# Minibinder variants against a thioesterase domain-containing protein

The target is a thioesterase domain-containing protein from Actinomycetota.

Target sequence: MDNTDLSSGLIGMLGIRVVSVDADSCVLSWTTGPEHFQPVGITHGGVFCAAVETAASIAAGAWFGDRGQVVGTSNHTEFLRPVREGTMTATAIPVHRGRSQQLWDVAITDEQGRLVSTGRVRLANLPG

Starting binder sequence: SPPVRLSLRTLIGIGVFLGLNPDDPDSIEMFKALAKANGHDPDEAYREFKAEVERLKREAANQ

In silico complex, binder last:
């Protein structure tokens, strides 16, 4: 796939959609299924890492706004429940939004509202 | 207090970051919904998003 196709890349491959975003939060959704599985038939933990990173990056970028760009510098993601198939919701909430750095918490819940995964992402603010 | 709404410039940046295809119906629907939720006219916002994607494609081709 050539790099001028803006619909490609990891986020698109995983089927992640933005449900809502403002300066103080970001909500993502995707449906996990066989294309997301690791070899024993549950959702690969890397999918949750990607969703955590994406939710935090969008949220931090939205809050920083026109001041510049943000880049993730660490991602700590916990896997709390195995998941096969279903709709996942990732919700990013700020912990700290400073001059040079931001810290965001992301909770991933299933269709029953149960916490499946949780992550914390640190990001650097790049003025410009 | 009212929610802190995002500027159209910031929303377009999010669309580009997500790699939304401006000709894909699902991408169009999602972008318009985000724009409307943030206080922008969805049709105008979509036209500006599409124009920005085309501008970025031209810049990439010239480099």
């Amino acid at each position: 796939m050539d790099n001028t196709d803006l619909s490609s890349g990891l986020i698109g491959m995983l089927g992640i959609r933005v449900v809502s975003v403002d300066a103080d939060s970001c909500v993502l959704s995707w449906t996990t299924g066989p294309e997301h599985f690791q070899p024993v038939g549950i959702t690969h933990g890397g999918v949750f890492c990607a969703a955590v990173e994406t939710a935090a990056s969008i949220a931090a970028g939205a809050w920083f706004g026109d001041r510049g760009q943000v880049v993730g510098t660490s991602n700590h993601t916990e896997f709390l429940r195995p998941v096969r198939e279903g709709t996942m919701t990732a919700t990013a909430i700020p912990v700290h939004r400073g001059r040079s750095q931001q810290l965001w918490d992301v909770a991933i819940t299933d269709e029953q509202g149960r916490l499946v995964s949780t992550g914390r992402v640190r990001l650097a603010n790049l003025p410009g | 207090s009212p929610p802190v709404r995002l500027s159209l410039r910031t929303l377009i940046g999010i669309g580009v970051f997500l790699g939304l295809n401006p000709d894909d119906p699902d991408s169009i629907e999602m972008f318009k919904a985000l724009a409307k939720a943030n206080g922008h006219d969805p049709d105008e916002a979509y036209r500006e998003f599409k124009a920005e994607v085309e501008r970025l494609k031209r810049e990439a081709a010239n480099q």

Every structure and every effect on binding described here is a computational prediction, not a measurement.

## The target's N-terminal loop and Ile11–Ile58 patch

The first variant changes binder Lys57 to Tyr, and the replacement is predicted to be tolerated. Lys57, in the third helix, has no steady contact with the target, and the tyrosine only grazes the target's N-terminal stretch from Asn3 to Leu6. So light a touch apparently adds little, and the starting design remains the best design so far.

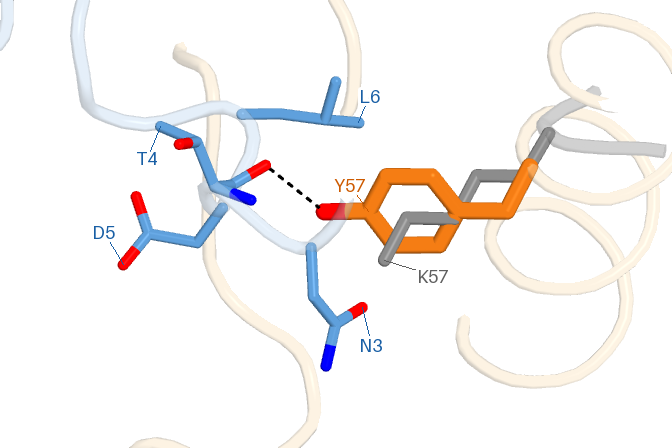
Binder Lys57 to Tyr beside target Asn3, Thr4, Asp5 and Leu6, with the old side chain in gray, the new one in orange and target residues in blue. Each close-up shows one of several predicted models, with close polar atoms joined by dashes; only those that persist from model to model count as bonds in the text.

Binder Phe17 to Ser, together with Asn62 to Asp, is predicted to weaken binding. Phe17, in the first helix, rests against target Ile11 and Ile58, whereas Asn62 in the third helix has no lasting contact. The variant cannot be placed reliably on the target. Stripping an aromatic ring from a hydrophobic patch is the likelier cause, although the two replacements are not tested separately. Neither is kept.

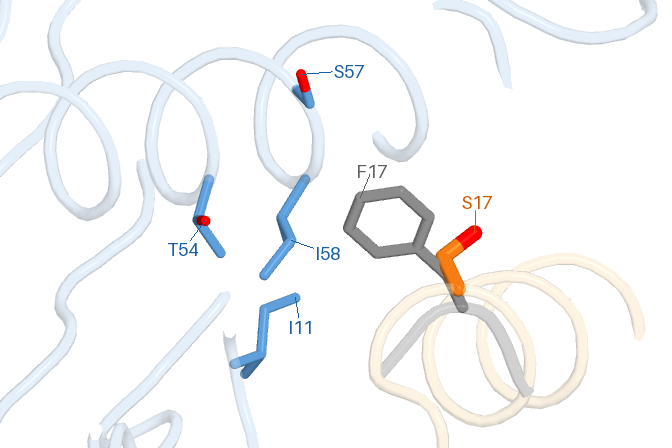
Binder Phe17 to Ser, with target Ile11, Thr54, Ser57 and Ile58.

For binder Asn21 to Gly, the predicted effect is neutral. The asparagine, in the loop after the first helix, brushes target Asp5, and the glycine is just as loosely in touch with target Leu6. This side chain seems to contribute little, and the starting design stays in place.

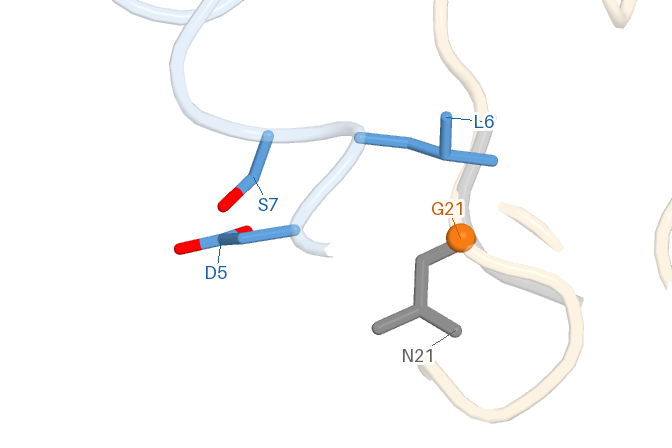
Binder Asn21 to Gly, near target Asp5, Leu6 and Ser7.

## The target's Arg17–Asp22 strand and the loop beyond it

Changing binder Leu34 to Ser is predicted to destabilize the complex severely. From the second helix, the leucine lies against Val18 and Ser20 of the target strand, while the serine variant has no dependable binding position. A small polar side chain probably leaves this surface uncovered, and Leu34 is retained.

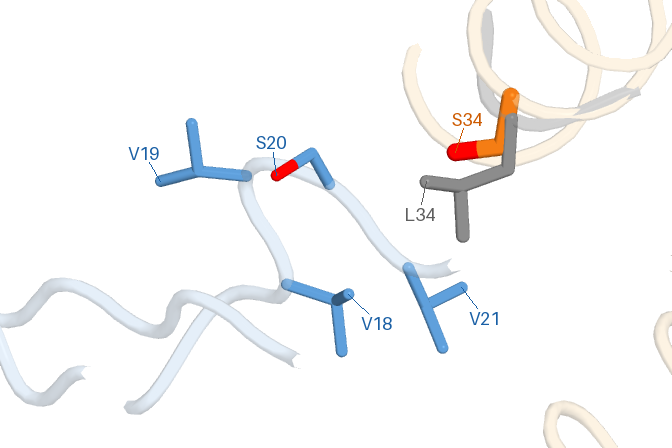
Binder Leu34 to Ser, laid onto the earlier design's pose, with target Val18, Val19, Ser20 and Val21.

At the same binder position, Leu34 to Tyr is predicted to be highly damaging. The placement is again uncertain, so there are no new contacts to compare with the leucine's. Taken with the serine result, this suggests that the site over target Val18 and Ser20 suits a medium-sized aliphatic side chain and cannot readily take a long, rigid ring. Leu34 stays.

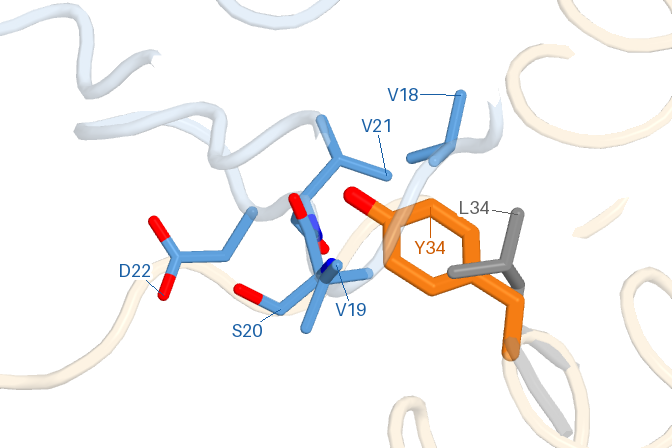
Binder Leu34 to Tyr, overlaid on the earlier design's pose, with the target strand from Val18 to Asp22.

With Val4 to Asn, the binder is predicted to bind far more tightly. Val4, in its N-terminal loop, leans on target Ala23 and forms a backbone-to-backbone hydrogen bond with it. Asparagine preserves that bond and also sits against target Asp22 and hydrogen-bonds to it. An amide can donate a hydrogen bond to a carboxylate, which valine's side chain cannot, and this plausibly outweighs the loss of a hydrogen bond between binder Thr10 and target Asp66. This variant becomes the best design so far.

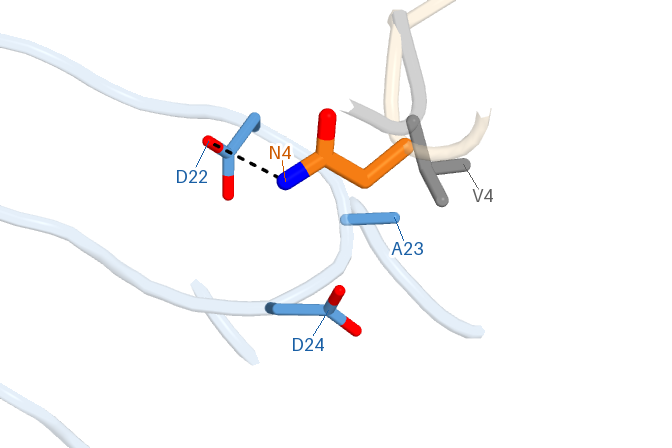
Binder Val4 to Asn, with target Asp22, Ala23 and Asp24.

## Around target Leu6, Ile58, Ala62 and Asp66

On the design carrying Asn4, binder Val53 to Ala leaves predicted binding about the same. The valine, in the third helix, nestles against target Leu6, which the shorter alanine hardly reaches. That hydrophobic contact appears dispensable, but the replacement brings no gain and is not carried forward.

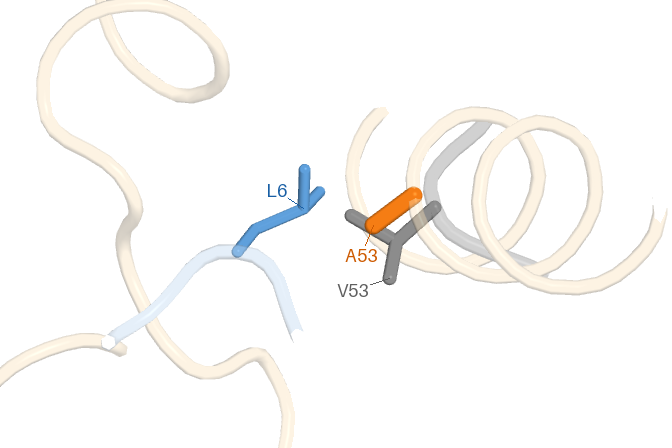
Binder Val53 to Ala, next to target Leu6.

Binder Ser7 to Trp has a strongly negative predicted effect. The serine sits just before the first helix, in only glancing contact with target Asp66, and the tryptophan variant yields no trustworthy arrangement of the two chains. The serine's contact alone does not explain so large a loss. A bulky indole may crowd this acidic edge or distort the binder's loop, and the variant is set aside.

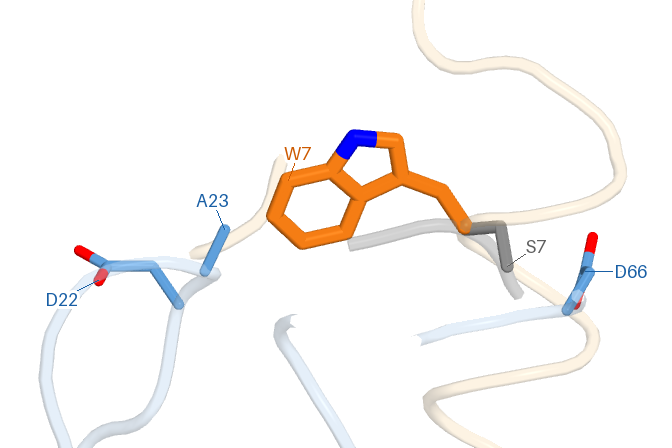
Binder Ser7 to Trp, laid onto the earlier design's pose, with target Asp22, Ala23 and Asp66.

The next variant combines binder Leu6 to Met with Ala60 to Tyr and is predicted to bind much more weakly. Binder Leu6 reaches from the N-terminal loop to target Val21, Asp22, Ala23 and Ala62, while Ala60 in the third helix has no consistent partner. The new contacts are too uncertain to read. A longer, more flexible methionine might fit poorly, or the tyrosine might intrude at the rim, so neither can be blamed alone. Both are dropped.

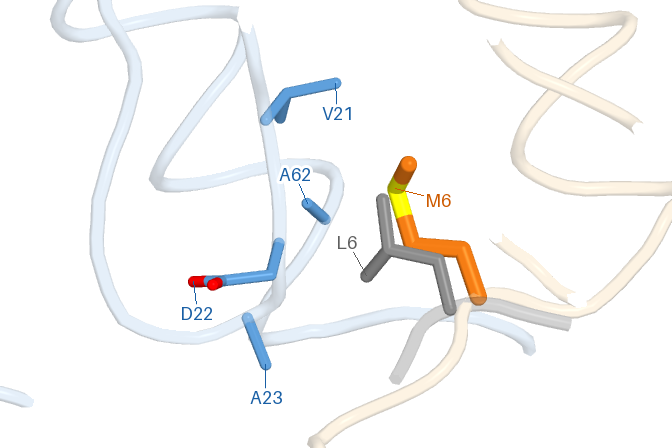
Binder Leu6 to Met, with target Val21, Asp22, Ala23 and Ala62.

Binder Val53 to Ile is predicted to be tolerated. Isoleucine meets target Leu6 much as valine does. Since alanine, valine and isoleucine all fare alike, side-chain size seems to matter little within this range, and Val53 remains.

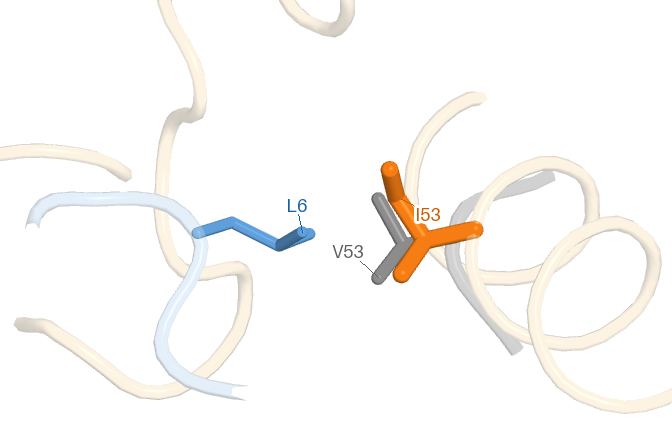
Binder Val53 to Ile, beside target Leu6.

Pairing binder Leu18 to Tyr with Leu20 to Phe is predicted to weaken binding greatly. Leu18, at the end of the first helix, fits among target Ile11, Val18 and Ile58, and Leu20 in the following loop only skims target Leu6. With both rings present, the binder finds no well-defined position. Forcing a large, hydroxyl-bearing ring into the hydrophobic patch is a reasonable explanation, though the phenylalanine could contribute too. Neither replacement is kept.

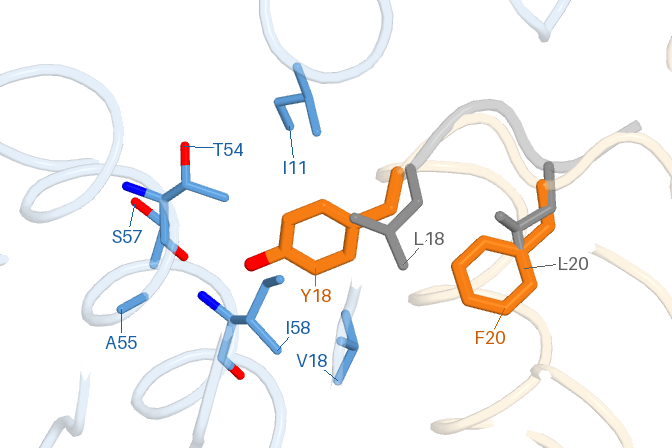
Binder Leu18 to Tyr and Leu20 to Phe, overlaid on the earlier design's pose, with target residues including Ile11, Val18 and Ile58.

## Polar groups along the target's strand and N-terminus

Binder Met30 to Gln is predicted to strengthen binding. The methionine, in the second helix, lies across target Arg17 and Val18. Glutamine stays against Arg17 and forms a hydrogen bond to the backbone of target Val18. It has a similar reach to methionine, and its amide tip probably helps by satisfying an exposed backbone group on the strand. The best design so far now carries Asn4 and Gln30.

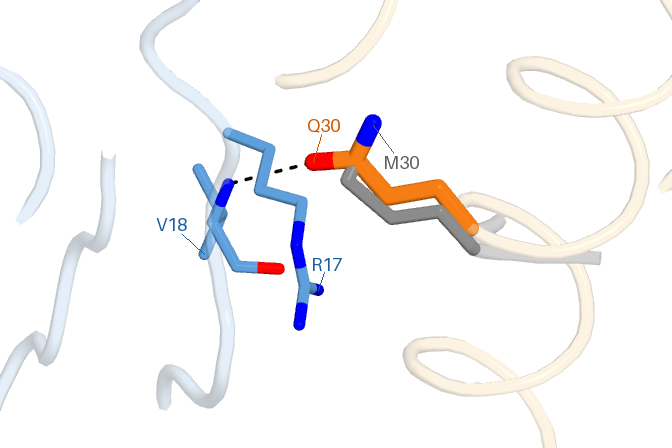
Binder Met30 to Gln, with target Arg17 and Val18.

Binder Lys57 to Tyr is tried again on this background, and the predicted effect is negligible. Here the lysine lightly touches target Thr4, Asp5 and Leu6, whereas the tyrosine settles against target Asn3 and hydrogen-bonds to it. A new bond need not bring a benefit, perhaps because a chain end tends to be mobile and exposed to water. Lys57 is retained.

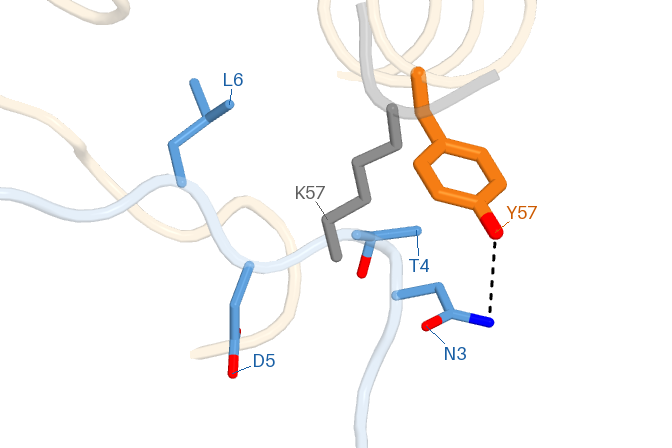
Binder Lys57 to Tyr, with the target stretch from Asn3 to Leu6.

Changing binder Asn4 to Tyr is predicted to destabilize the complex sharply. In the best design so far, Asn4 hydrogen-bonds to target Asp22 and Asp24. Tyrosine keeps the backbone bond and the packing with target Ala23 but loses the bonds to the aspartates. Binder Ser7 and Thr10 gain hydrogen bonds to target Asp66, evidently without compensating. Valine also kept the backbone bond, so asparagine's advantage most likely lies in its short amide side chain. Asn4 stays.

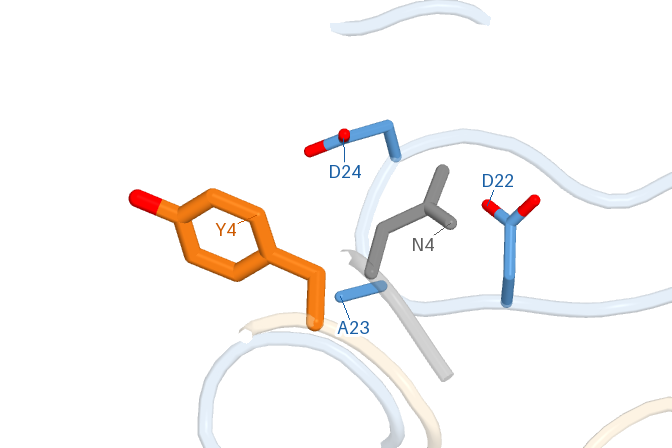
Binder Asn4 to Tyr, with target Asp22, Ala23 and Asp24.

## Between the target's strand and its Ile58–Ala62 helix

Binder Leu6 to Val is predicted to bind about as tightly as the best design so far. Of the leucine's target partners, Val21, Asp22, Ala23 and Ala62, valine retains only Asp22. Meanwhile, binder Thr10 shifts from target Ala62 to Gly65, and both it and binder Ser7 gain hydrogen bonds to target Asp66. This rearrangement may offset the lost packing. The binder keeps Leu6.

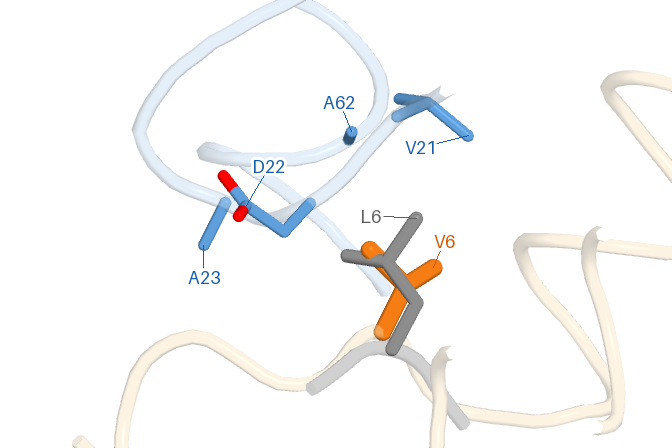
Binder Leu6 to Val, with target Val21, Asp22, Ala23 and Ala62.

The combination of binder Ser7 to Lys and Leu18 to Val is predicted to be advantageous. Where serine scarcely reaches target Asp66, the long, flexible lysine forms a salt bridge with it. The binder's new Val18 contacts target Ile11, Val18 and Ile58, as the leucine does. The charge pair is the more visible change, but the smaller valine may also fit better, and no variant separates the two. Both are carried into the best design so far.

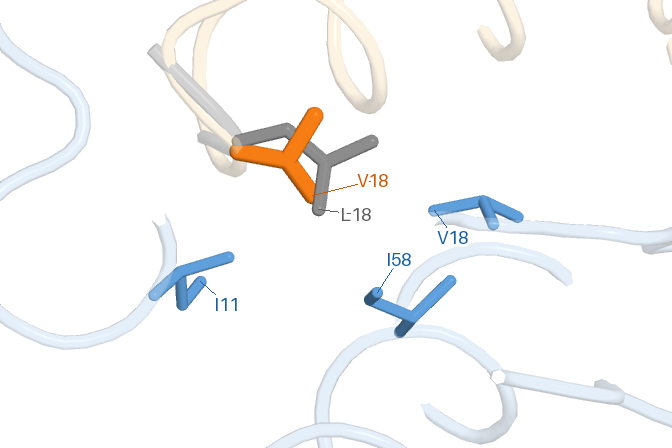
Binder Leu18 to Val, with target Ile11, Val18 and Ile58.

For binder Leu6 to Phe with Lys57 to Thr, the predicted effect is strongly negative. The leucine is tucked between target Ala62 and the Val21–Ala23 stretch, while the lysine merely brushes target Thr4. No reliable complex emerges for the variant. A phenyl ring too large for the leucine's niche is the likelier cause, given that position 57 tolerates tyrosine, but threonine is never tested there alone. Both replacements are discarded.

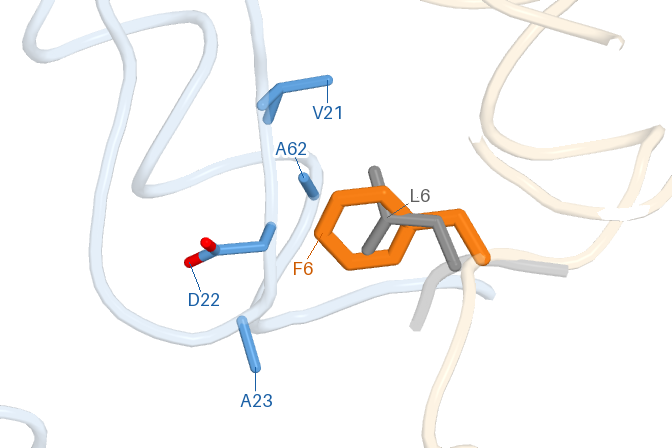
Binder Leu6 to Phe, with target Val21, Asp22, Ala23 and Ala62.

## The interface as a whole

The best design overall carries Val4 to Asn, Ser7 to Lys, Leu18 to Val and Met30 to Gln. It is predicted to bind far more tightly than the starting design, and its interface is modelled with confidence.

Final binder sequence: SPPNRLKLRTLIGIGVFVGLNPDDPDSIEQFKALAKANGHDPDEAYREFKAEVERLKREAANQ

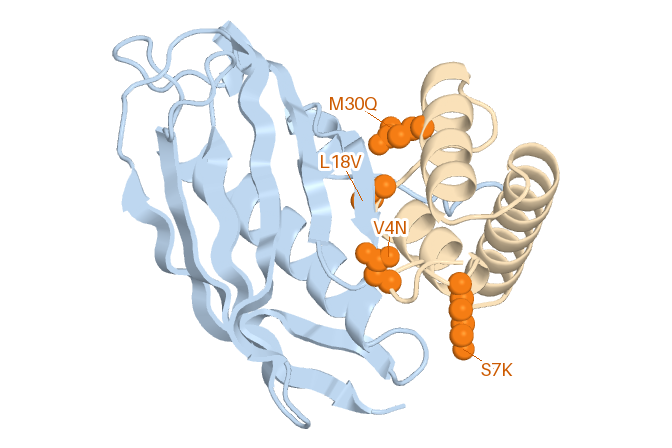
The whole final complex, with the target in pale blue, the binder in pale orange and the side chains that differ from the start as orange spheres.

The predictions favor a hydrophobic center with closely fitted side chains. Binder Ile14, Phe17 and Val18 together cover target Ile11, Val18, Val21 and Ile58, with binder Thr10 alongside on target Ala62. The favored designs keep an aromatic ring at binder position 17, valine or leucine at 18, leucine at 34, and leucine at 6, where valine is also tolerated.

Around that center, the predictions favor polar side chains matched to particular partners. A short amide at binder position 4 engages target Asp22 while its backbone pairs with target Ala23. Binder Gln30 and Asn38 hydrogen-bond to the target strand's backbone, although Asn38, like Thr10 and Ile14, is never varied. Lysine at binder position 7 pairs with target Asp66 and is favored in combination with valine at 18.

The predictions argue against tyrosine at binder position 4, tryptophan at 7, and serine or tyrosine at 34. Paired replacements also cast doubt on methionine or phenylalanine at 6, serine at 17, and aromatic rings at 18 and 20. Single replacements at 21, 53 and 57, which face the target's N-terminal loop, make little difference to predicted binding, even when they add a hydrogen bond.